Designing a minibinder against a BLUF domain

This site asks a binder to meet several chemical demands at once: a strand edge offers backbone hydrogen bonds, the surface beside it is greasy, and charged groups line the rim. The target is a BLUF domain-containing protein from Comamonadaceae. All structures and outcomes described here are computed, and none has been measured in a laboratory.

Target sequence: MSSPALECFFYHSVLADGQDAGCVSDIIRTARRFNAEHDITGVLVFDGEHFCQYLEGPAGPLGQLIGRLMMDPRHQGFMPLIHQPLQSPRRYAGWSMAFALLDDSAVLAPLLERDADTALGYLEEIQCKLDMA

Starting binder, 80 residues: SNNGSALFAFKDDDISDAAILIETKILFGMKELRRVKKEDPEKIEEVRAELRYLLDALRKVPDDPSINATVDRNFERVEQ

The predicted pose of the binder on its target:
């Protein structure tokens, strides 16, 4: 029996039509609780239209979360960019989910055009722009 | 100019569930403010009033020591 490896996952998606602040709030709250219960850490960014999320954690629970994200009708255009073994220390150790709400789409727009090879580099740039406390 | 700050940015331990709901409502209100400035200027003060109410409510959520600075910054954004 092998020990479970840590993995990371990075995707973006679009809020589905007709979803409101309460629905977005529920998405955030539910994600924070699931992550805390399963040793998943990461960041969620929402700019009023697009979600962008980076997750890291044990492969089993992370796979369960990815399946739920794929099936969640509250967003659409689910675009996974990265899903691989975690090859460095966690980027968000100690935070079940950092999150940022943006009122300017310019922060996420360049990410939506990137491929898997450059997405993590841009995530680091986004982190600086988010001024996370 | 340096305008890359998020409207709200939090680590897991710094914010309650009640604050998340209010902050999400403020995000949607800020988007609506931007829309009415362009499309329906007669509604600007109505939207600002709702945003001010939400920001006041956020200030009263008791357990986030960074919230007051964030609220003050967002009051300034509402008036611009």
């Amino acid at each position: 029996m092998s020990s479970p490896a840590l993995e990371c996952f990075f995707y973006h998606s679009v809020l589905a039509d007709g979803q409101d602040a309460g629905c977005v709030s529920d998405i955030i709250r539910t994600a924070r609780r699931f992550n805390a219960e399963h040793d998943i850490t990461g960041v969620l960014v929402f700019d009023g239209e697009h979600f962008c999320q980076y997750l890291e954690g044990p492969a089993g629970p992370l796979g369960q979360l990815i399946g739920r994200l794929m099936m969640d009708p509250r967003h659409q255009g689910f675009m996974p960019l990265i899903h691989q073994p975690l090859q460095s220390p966690r980027r968000y150790a100690g935070w079940s989910m950092a999150f940022a709400l943006l009122d300017d789409s310019a922060v996420l727009a360049p990410l939506l055009e990137r491929d898997a090879d450059t997405a993590l580099g841009y995530l680091e740039e986004i982190q600086c722009k988010l001024d996370m406390a | 100019s340096n305008n890359g700050s998020a409207l709200f940015a939090f680590k897991d331990d710094d914010i309650s569930d009640a604050a998340i709901l209010i902050e999400t409502k403020i995000l949607f209100g800020m988007k609506e403010l931007r829309r009415v400035k362009k499309e329906d200027p007669e509604k600007i003060e109505e939207v600002r009033a709702e945003l001010r109410y939400l920001l006041d409510a956020l200030r009263k959520v008791p357990d986030d020591p960074s919230i007051n600075a964030t609220v003050d910054r967002n009051f300034e954004r509402v008036e611009q």

The starting binder pairs its first strand with the target strand carrying Phe99 and Leu101, and lays its first helix across the neighboring surface. Every mutation is in the binder, and each variant is made from and compared with the best design so far.

1. Q: Binder Leu7, in the strand, makes a backbone hydrogen bond with target Leu101 and rests against target Asp103. What does Leu7→Met do? A: Computed binding stays about level, and the mutation is not kept. Methionine preserves both contacts and also reaches target Leu102, while binder Asp17 loses its salt bridge to target Arg29. A flexible hydrophobic chain of similar size seems an even trade.

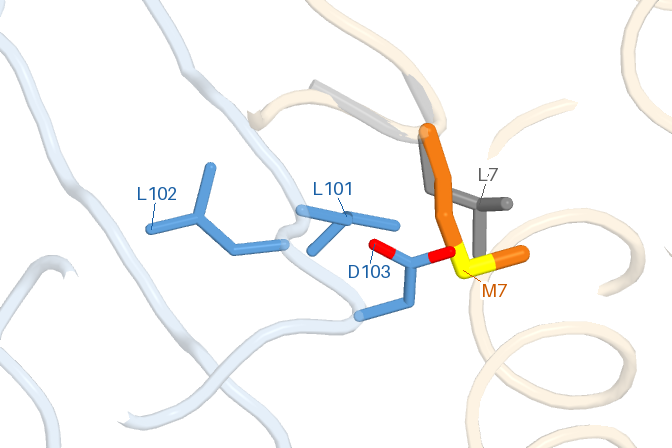
Leu7→Met beside target Leu101, Leu102 and Asp103, with the old side chain in gray, the new one in orange and target residues in blue. The close-ups each come from a single predicted structure, whose polar contacts are dashed; the description keeps to bonds found in a majority of the models.

2. Q: Binder loop residue Asp12 hydrogen-bonds through its backbone to target Arg32, and helix residue Leu27 lies against target Phe46, Leu101 and Asp103. How do Asp12→Met and Leu27→Ile fare together? A: The pair is computed to be unfavorable and is dropped. Met12 touches Arg32 without the hydrogen bond, Ile27 exchanges Phe46 for target Leu102, and binder Arg34 loses its salt bridge to Asp103. Lost polar bonding or a poorer fit of the branched isoleucine could be responsible, but the two cannot be separated.

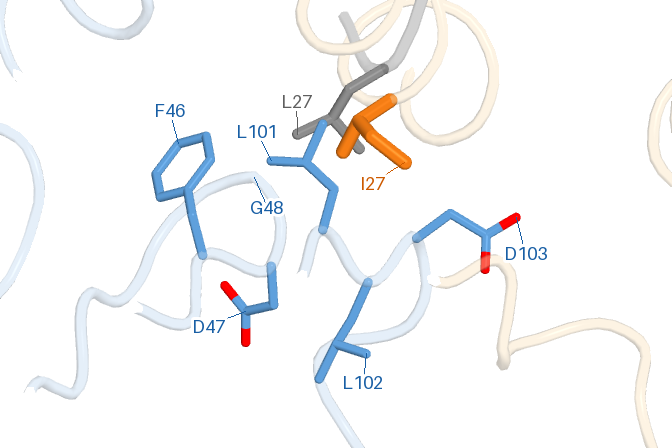
Leu27→Ile among target Phe46, Leu101, Leu102 and Asp103.

3. Q: Binder Ala6, just before the strand, touches target Leu130, and Asp12 has its backbone bond to target Arg32. What follows from Ala6→Leu with Asp12→Ser? A: Predicted binding hardly moves, so neither is adopted. Leu6 adds contact with target Leu102, and Ser12 retains the bond to Arg32. A backbone interaction need not depend on a charged side chain, which may explain why serine serves in this pair.

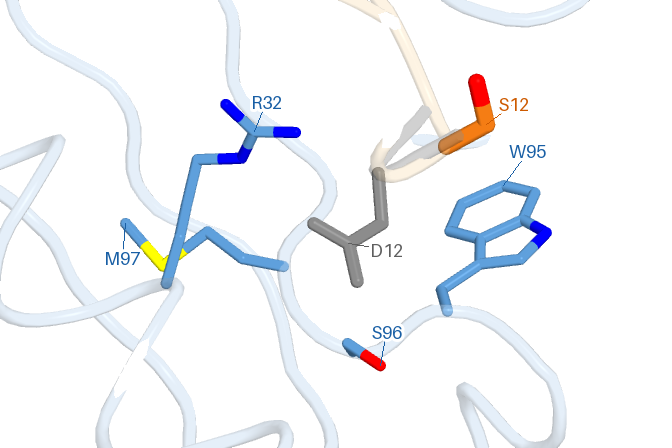
Asp12→Ser near target Arg32, Trp95, Ser96 and Met97.

4. Q: The methyl group of binder Ala9, in the strand, meets target Leu130. What is the effect of Ala9→Asp? A: The modelled interface deteriorates, and alanine stays. Asp9 finds no lasting partner, and the flanking binder residues Phe8 and Phe10 lose their backbone bonds to target Leu101 and Phe99. A carboxylate is costly to bury against leucine, and aspartate is a poor strand former; either could unsettle the pairing.

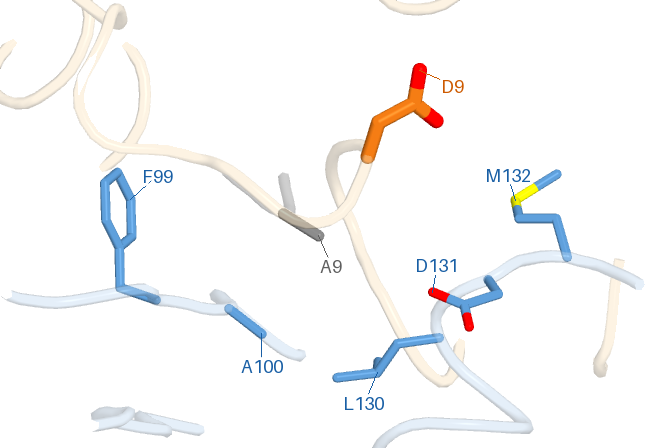
Ala9→Asp with target Phe99, Ala100, Leu130 and Met132.

5. Q: What about Leu7→Tyr, at the binder strand position that bonds to target Leu101 and touches target Asp103? A: This variant underperforms in silico and is discarded. Tyr7 only grazes Leu101, and the backbone bond between binder Phe10 and target Phe99 disappears too. Since methionine is tolerated here, the likely problem is a rigid, bulky ring that disturbs the alignment of the strands.

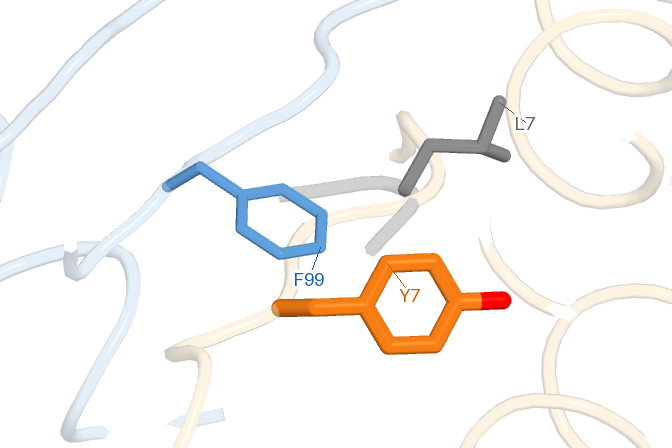
Leu7→Tyr with target Phe99, the old binder superimposed on the new pose.

6. Q: Binder Phe10 pairs with and leans on target Phe99, while binder Thr24, in the helix, contacts target Ala21 and Val24. How does the design respond to Phe10→Val plus Thr24→Val? A: Computed binding goes up, and this becomes the best design so far. Both valines keep their predecessors' partners, so the contacts do not explain the gain. Valine suits strands, and at position 24 it replaces a hydroxyl with a methyl facing nonpolar side chains, but neither mutation can claim the credit alone.

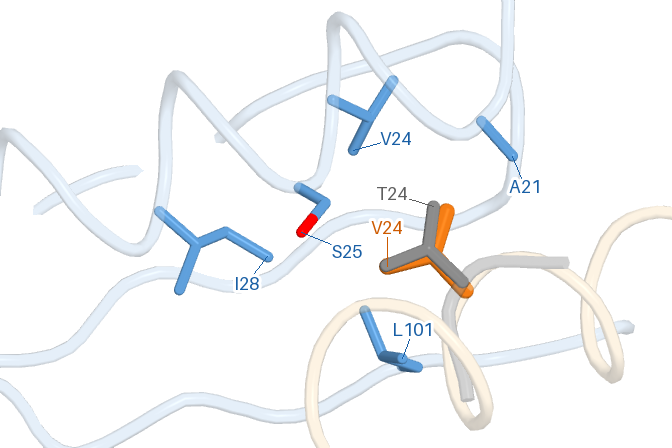
Thr24→Val facing target Ala21, Val24, Ser25 and Ile28.

7. Q: Binder Lys38 lies farther along the helix and has no regular contact with the target. Does reversing its charge with Lys38→Glu matter? A: The prediction is essentially unchanged, and lysine remains. Glu38 is just as detached, so the charge is probably too remote to count.

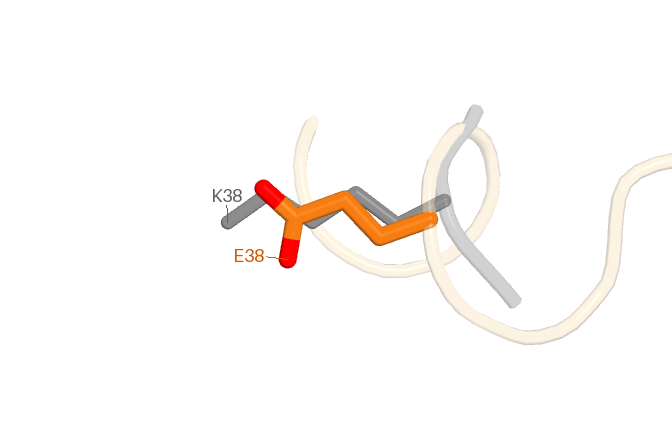
Lys38→Glu, with no target residue near enough to draw.

8. Q: Binder Asp14, in the loop between strand and helix, only brushes target Arg32. What comes of Asp14→Glu? A: The variant performs about equally in silico and is set aside. Glutamate has the same fleeting contact, suggesting that a little extra reach is not enough to engage the arginine.

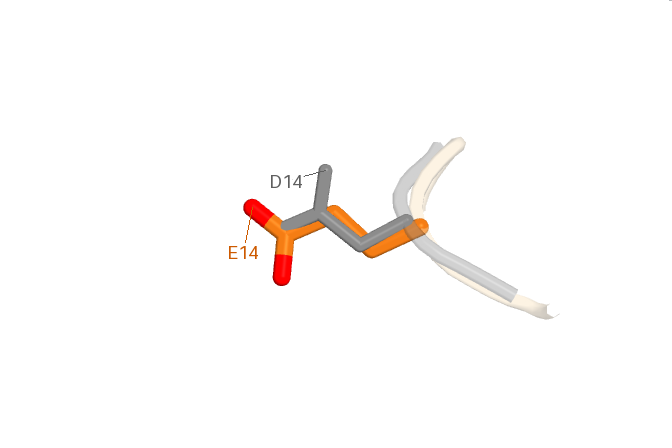
Asp14→Glu, shown without target residues because none is close enough.

9. Q: Binder Glu23, in the helix, sits at the fringe of target Phe99 and Leu101. What happens with Glu23→Met? A: The mutation is predicted to boost binding and is carried forward. Met23 settles against Phe99, although binder Ile15 loses touch with that ring and binder Ala6 with target Leu130. The likely benefit comes from replacing a charge beside a greasy patch with a pliable nonpolar chain that can cover it.

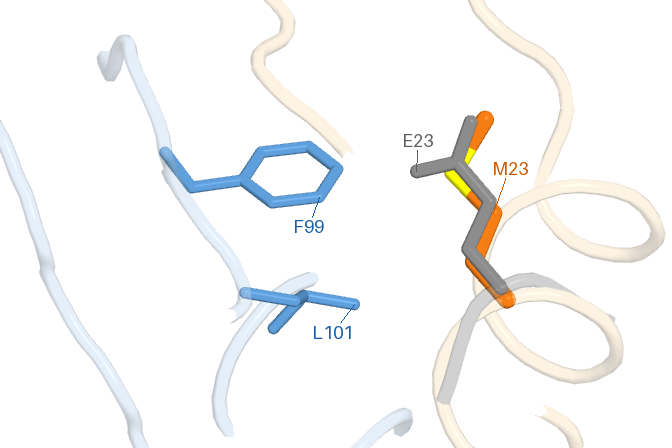
Glu23→Met next to target Phe99 and Leu101.

10. Q: In the best design so far, binder helix residue Arg34 hydrogen-bonds to the backbone of target Asp103. How does Arg34→Tyr compare? A: The modelled interface improves, and tyrosine is retained. Tyr34 both hydrogen-bonds to Asp103 and lies against it, and binder Lys31 and Arg77 now touch that residue too. A firm ring tipped with a hydroxyl may enclose the aspartate better than a mobile arginine does.

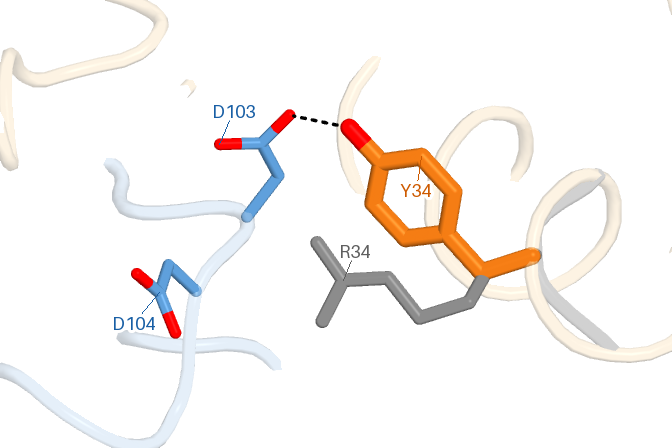
Arg34→Tyr alongside target Asp103 and Asp104.

11. Q: On the binder helix, Met23 contacts target Phe99 and Lys25 contacts target Ala21. What is the result of Met23→Phe with Lys25→Gln? A: Computed binding goes down, so both are rejected. Phe23 leaves Phe99 and merely skims target Leu101, while Gln25 has only a faint contact with Ala21. The stiff ring may be unable to follow methionine's path, though the mutation at 25 could share the blame.

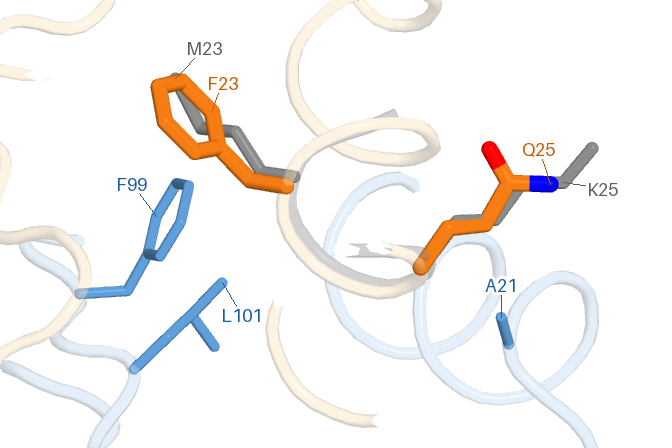
Met23→Phe and Lys25→Gln with target Ala21, Phe99 and Leu101.

12. Q: Binder Asp17, early in the helix, rests against target Arg29. What does Asp17→Glu bring? A: There is no clear shift in predicted binding, and aspartate stays. The longer glutamate forms salt bridges with target Arg29 and Arg33. Such pairs on the rim may gain little because water already solvates the charges well.

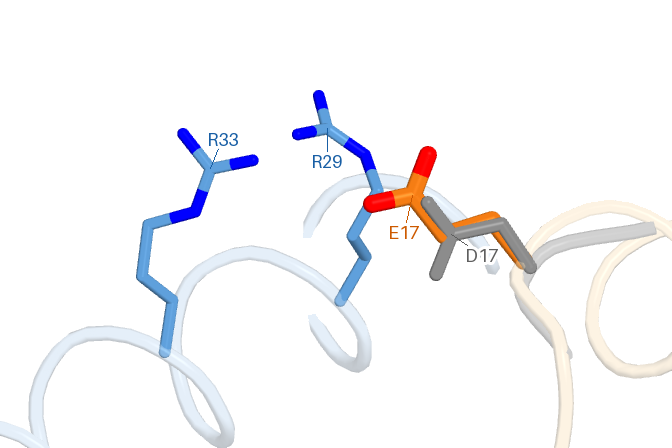
Asp17→Glu near target Arg29 and Arg33.

13. Q: Binder Val24 nestles against the target's Ala21, Val24 and Ser25. How does Val24→Ser turn out? A: It is computed to be roughly neutral and is not kept. Serine holds on to Ala21 alone. Evidently this position can give up some nonpolar contact, which cautions against crediting Thr24→Val alone for the gain in variant 6.

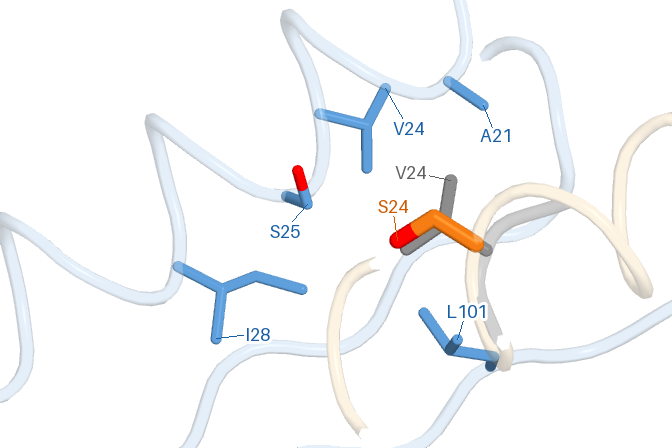
Val24→Ser in the binder, opposite target Ala21, Val24, Ser25 and Ile28.

14. Q: Binder Phe8, in the strand, shares backbone hydrogen bonding with target Leu101 and lies against it. What does adding a hydroxyl through Phe8→Tyr do? A: It is predicted to diminish binding, and phenylalanine is kept. Tyr8 makes the same contacts, and the only loss is between binder Arg77 and target Asp103, so the contacts offer little explanation. One possibility is that the hydroxyl sits poorly in nonpolar surroundings.

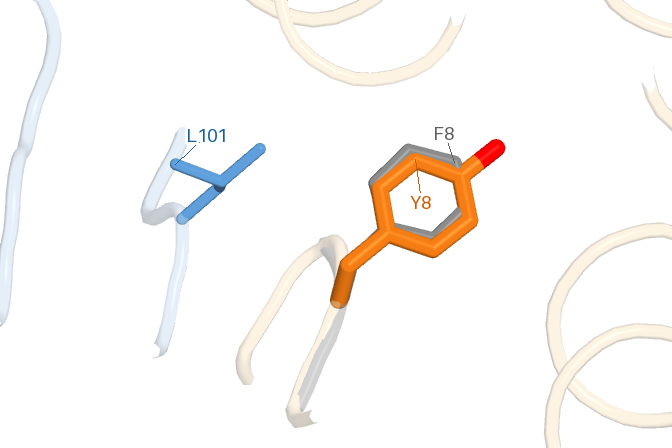
Phe8→Tyr beside target Leu101.

15. Q: Binder Ser5, in the loop ahead of the strand, has no consistent target partner. Does Ser5→Asn alter the picture? A: The modelled interface is about as good as before, and serine remains. Asn5 just brushes target Lys129, probably too lightly to contribute.

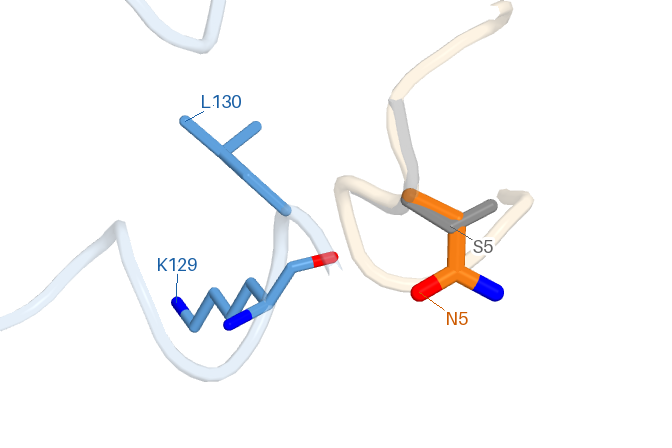
Ser5→Asn near target Lys129 and Leu130.

16. Q: Binder Lys31, in the helix, hydrogen-bonds to the backbone of target Asp47 and touches target Asp103. What follows from Lys31→Leu? A: Computed binding holds steady, and the mutation is left behind. Leucine cannot make that hydrogen bond but keeps the contact with Asp103, suggesting that lysine's charged tip is dispensable here.

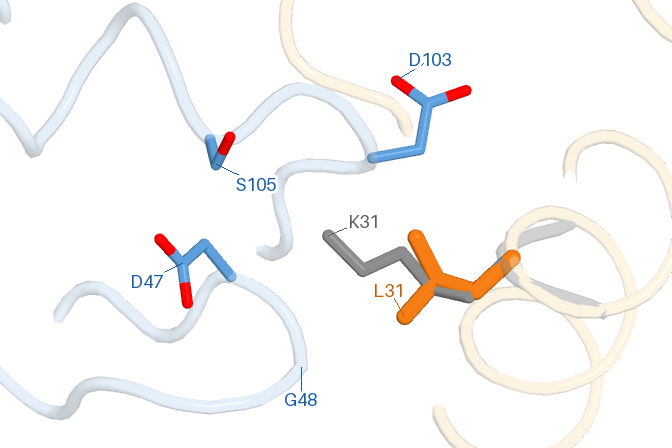
Lys31→Leu among target Asp47, Gly48, Asp103 and Ser105.

17. Q: Binder Phe28, in the helix, spreads across target Asp20, Ala21, Val24, Phe46 and Gly48. What is the consequence of Phe28→Thr? A: The two designs come out about even in silico, and phenylalanine stays. Thr28 retains only a glancing contact with Ala21. The contacts do not explain why so large a loss is tolerated; perhaps the rest of the interface suffices to hold the pose.

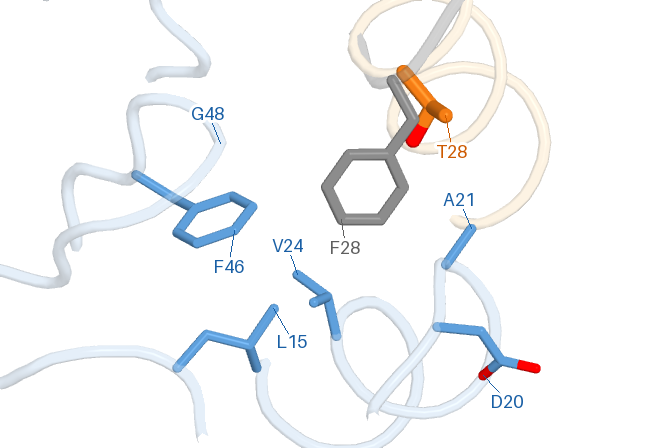
Phe28→Thr with target Asp20, Ala21, Val24, Phe46 and Gly48.

18. Q: Binder Gly4, near the start of the chain, lightly touches target Val107. How does Gly4→Asn fare? A: Predicted binding is much the same, so glycine is retained. Asn4 instead grazes target Lys129, consistent with a loose segment that contributes little.

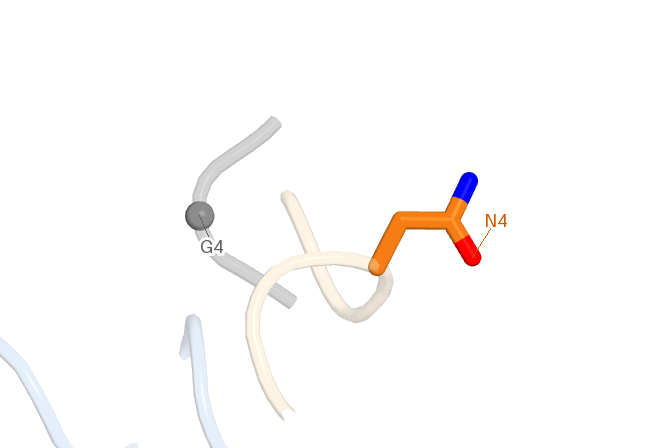
Gly4→Asn with the old binder superimposed on the new pose and no target residue within drawing range.

The best design overall is variant 10, which carries Phe10→Val, Glu23→Met, Thr24→Val and Arg34→Tyr. It far outperforms the starting binder in silico, and its interface is predicted with confidence.

Final binder sequence: SNNGSALFAVKDDDISDAAILIMVKILFGMKELYRVKKEDPEKIEEVRAELRYLLDALRKVPDDPSINATVDRNFERVEQ

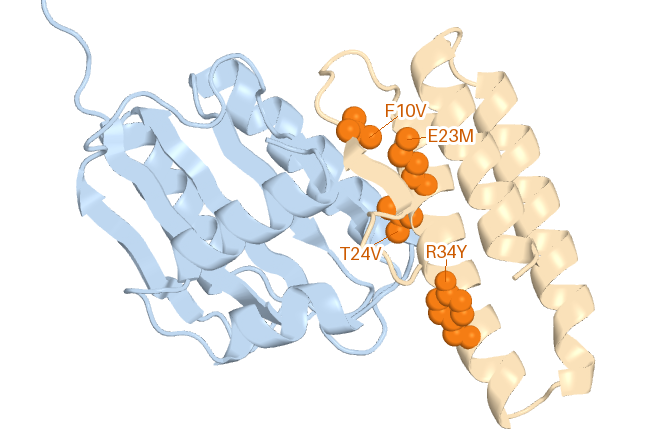
The whole final complex, with the target in pale blue, the binder in pale orange and side chains that differ from the start as orange spheres.

What does this target want from a binder? The predictions favor an intact strand pairing, with binder positions 7, 8 and 10 hydrogen-bonded to the backbone of target Leu101 and Phe99. That strand does best with leucine or methionine at 7, phenylalanine at 8 and alanine at 9; valine at 10 is favored in company with valine at 24. On the binder helix, the predictions favor flexible, nonpolar methionine at 23 against target Phe99 and tyrosine at 34 to bond with and cover target Asp103. Binder Ile20 and Leu27 supply further hydrophobic contact, though neither is tested alone.

The mutations to avoid, by these predictions, are tyrosine at binder position 7 or 8, aspartate at 9, and the pairs Asp12→Met with Leu27→Ile and Met23→Phe with Lys25→Gln. Binder positions 24, 28 and 31 each tolerate a substitution that sheds contacts, while the changes tried at 4, 5, 14, 17 and 38 make little computed difference, even when they add salt bridges.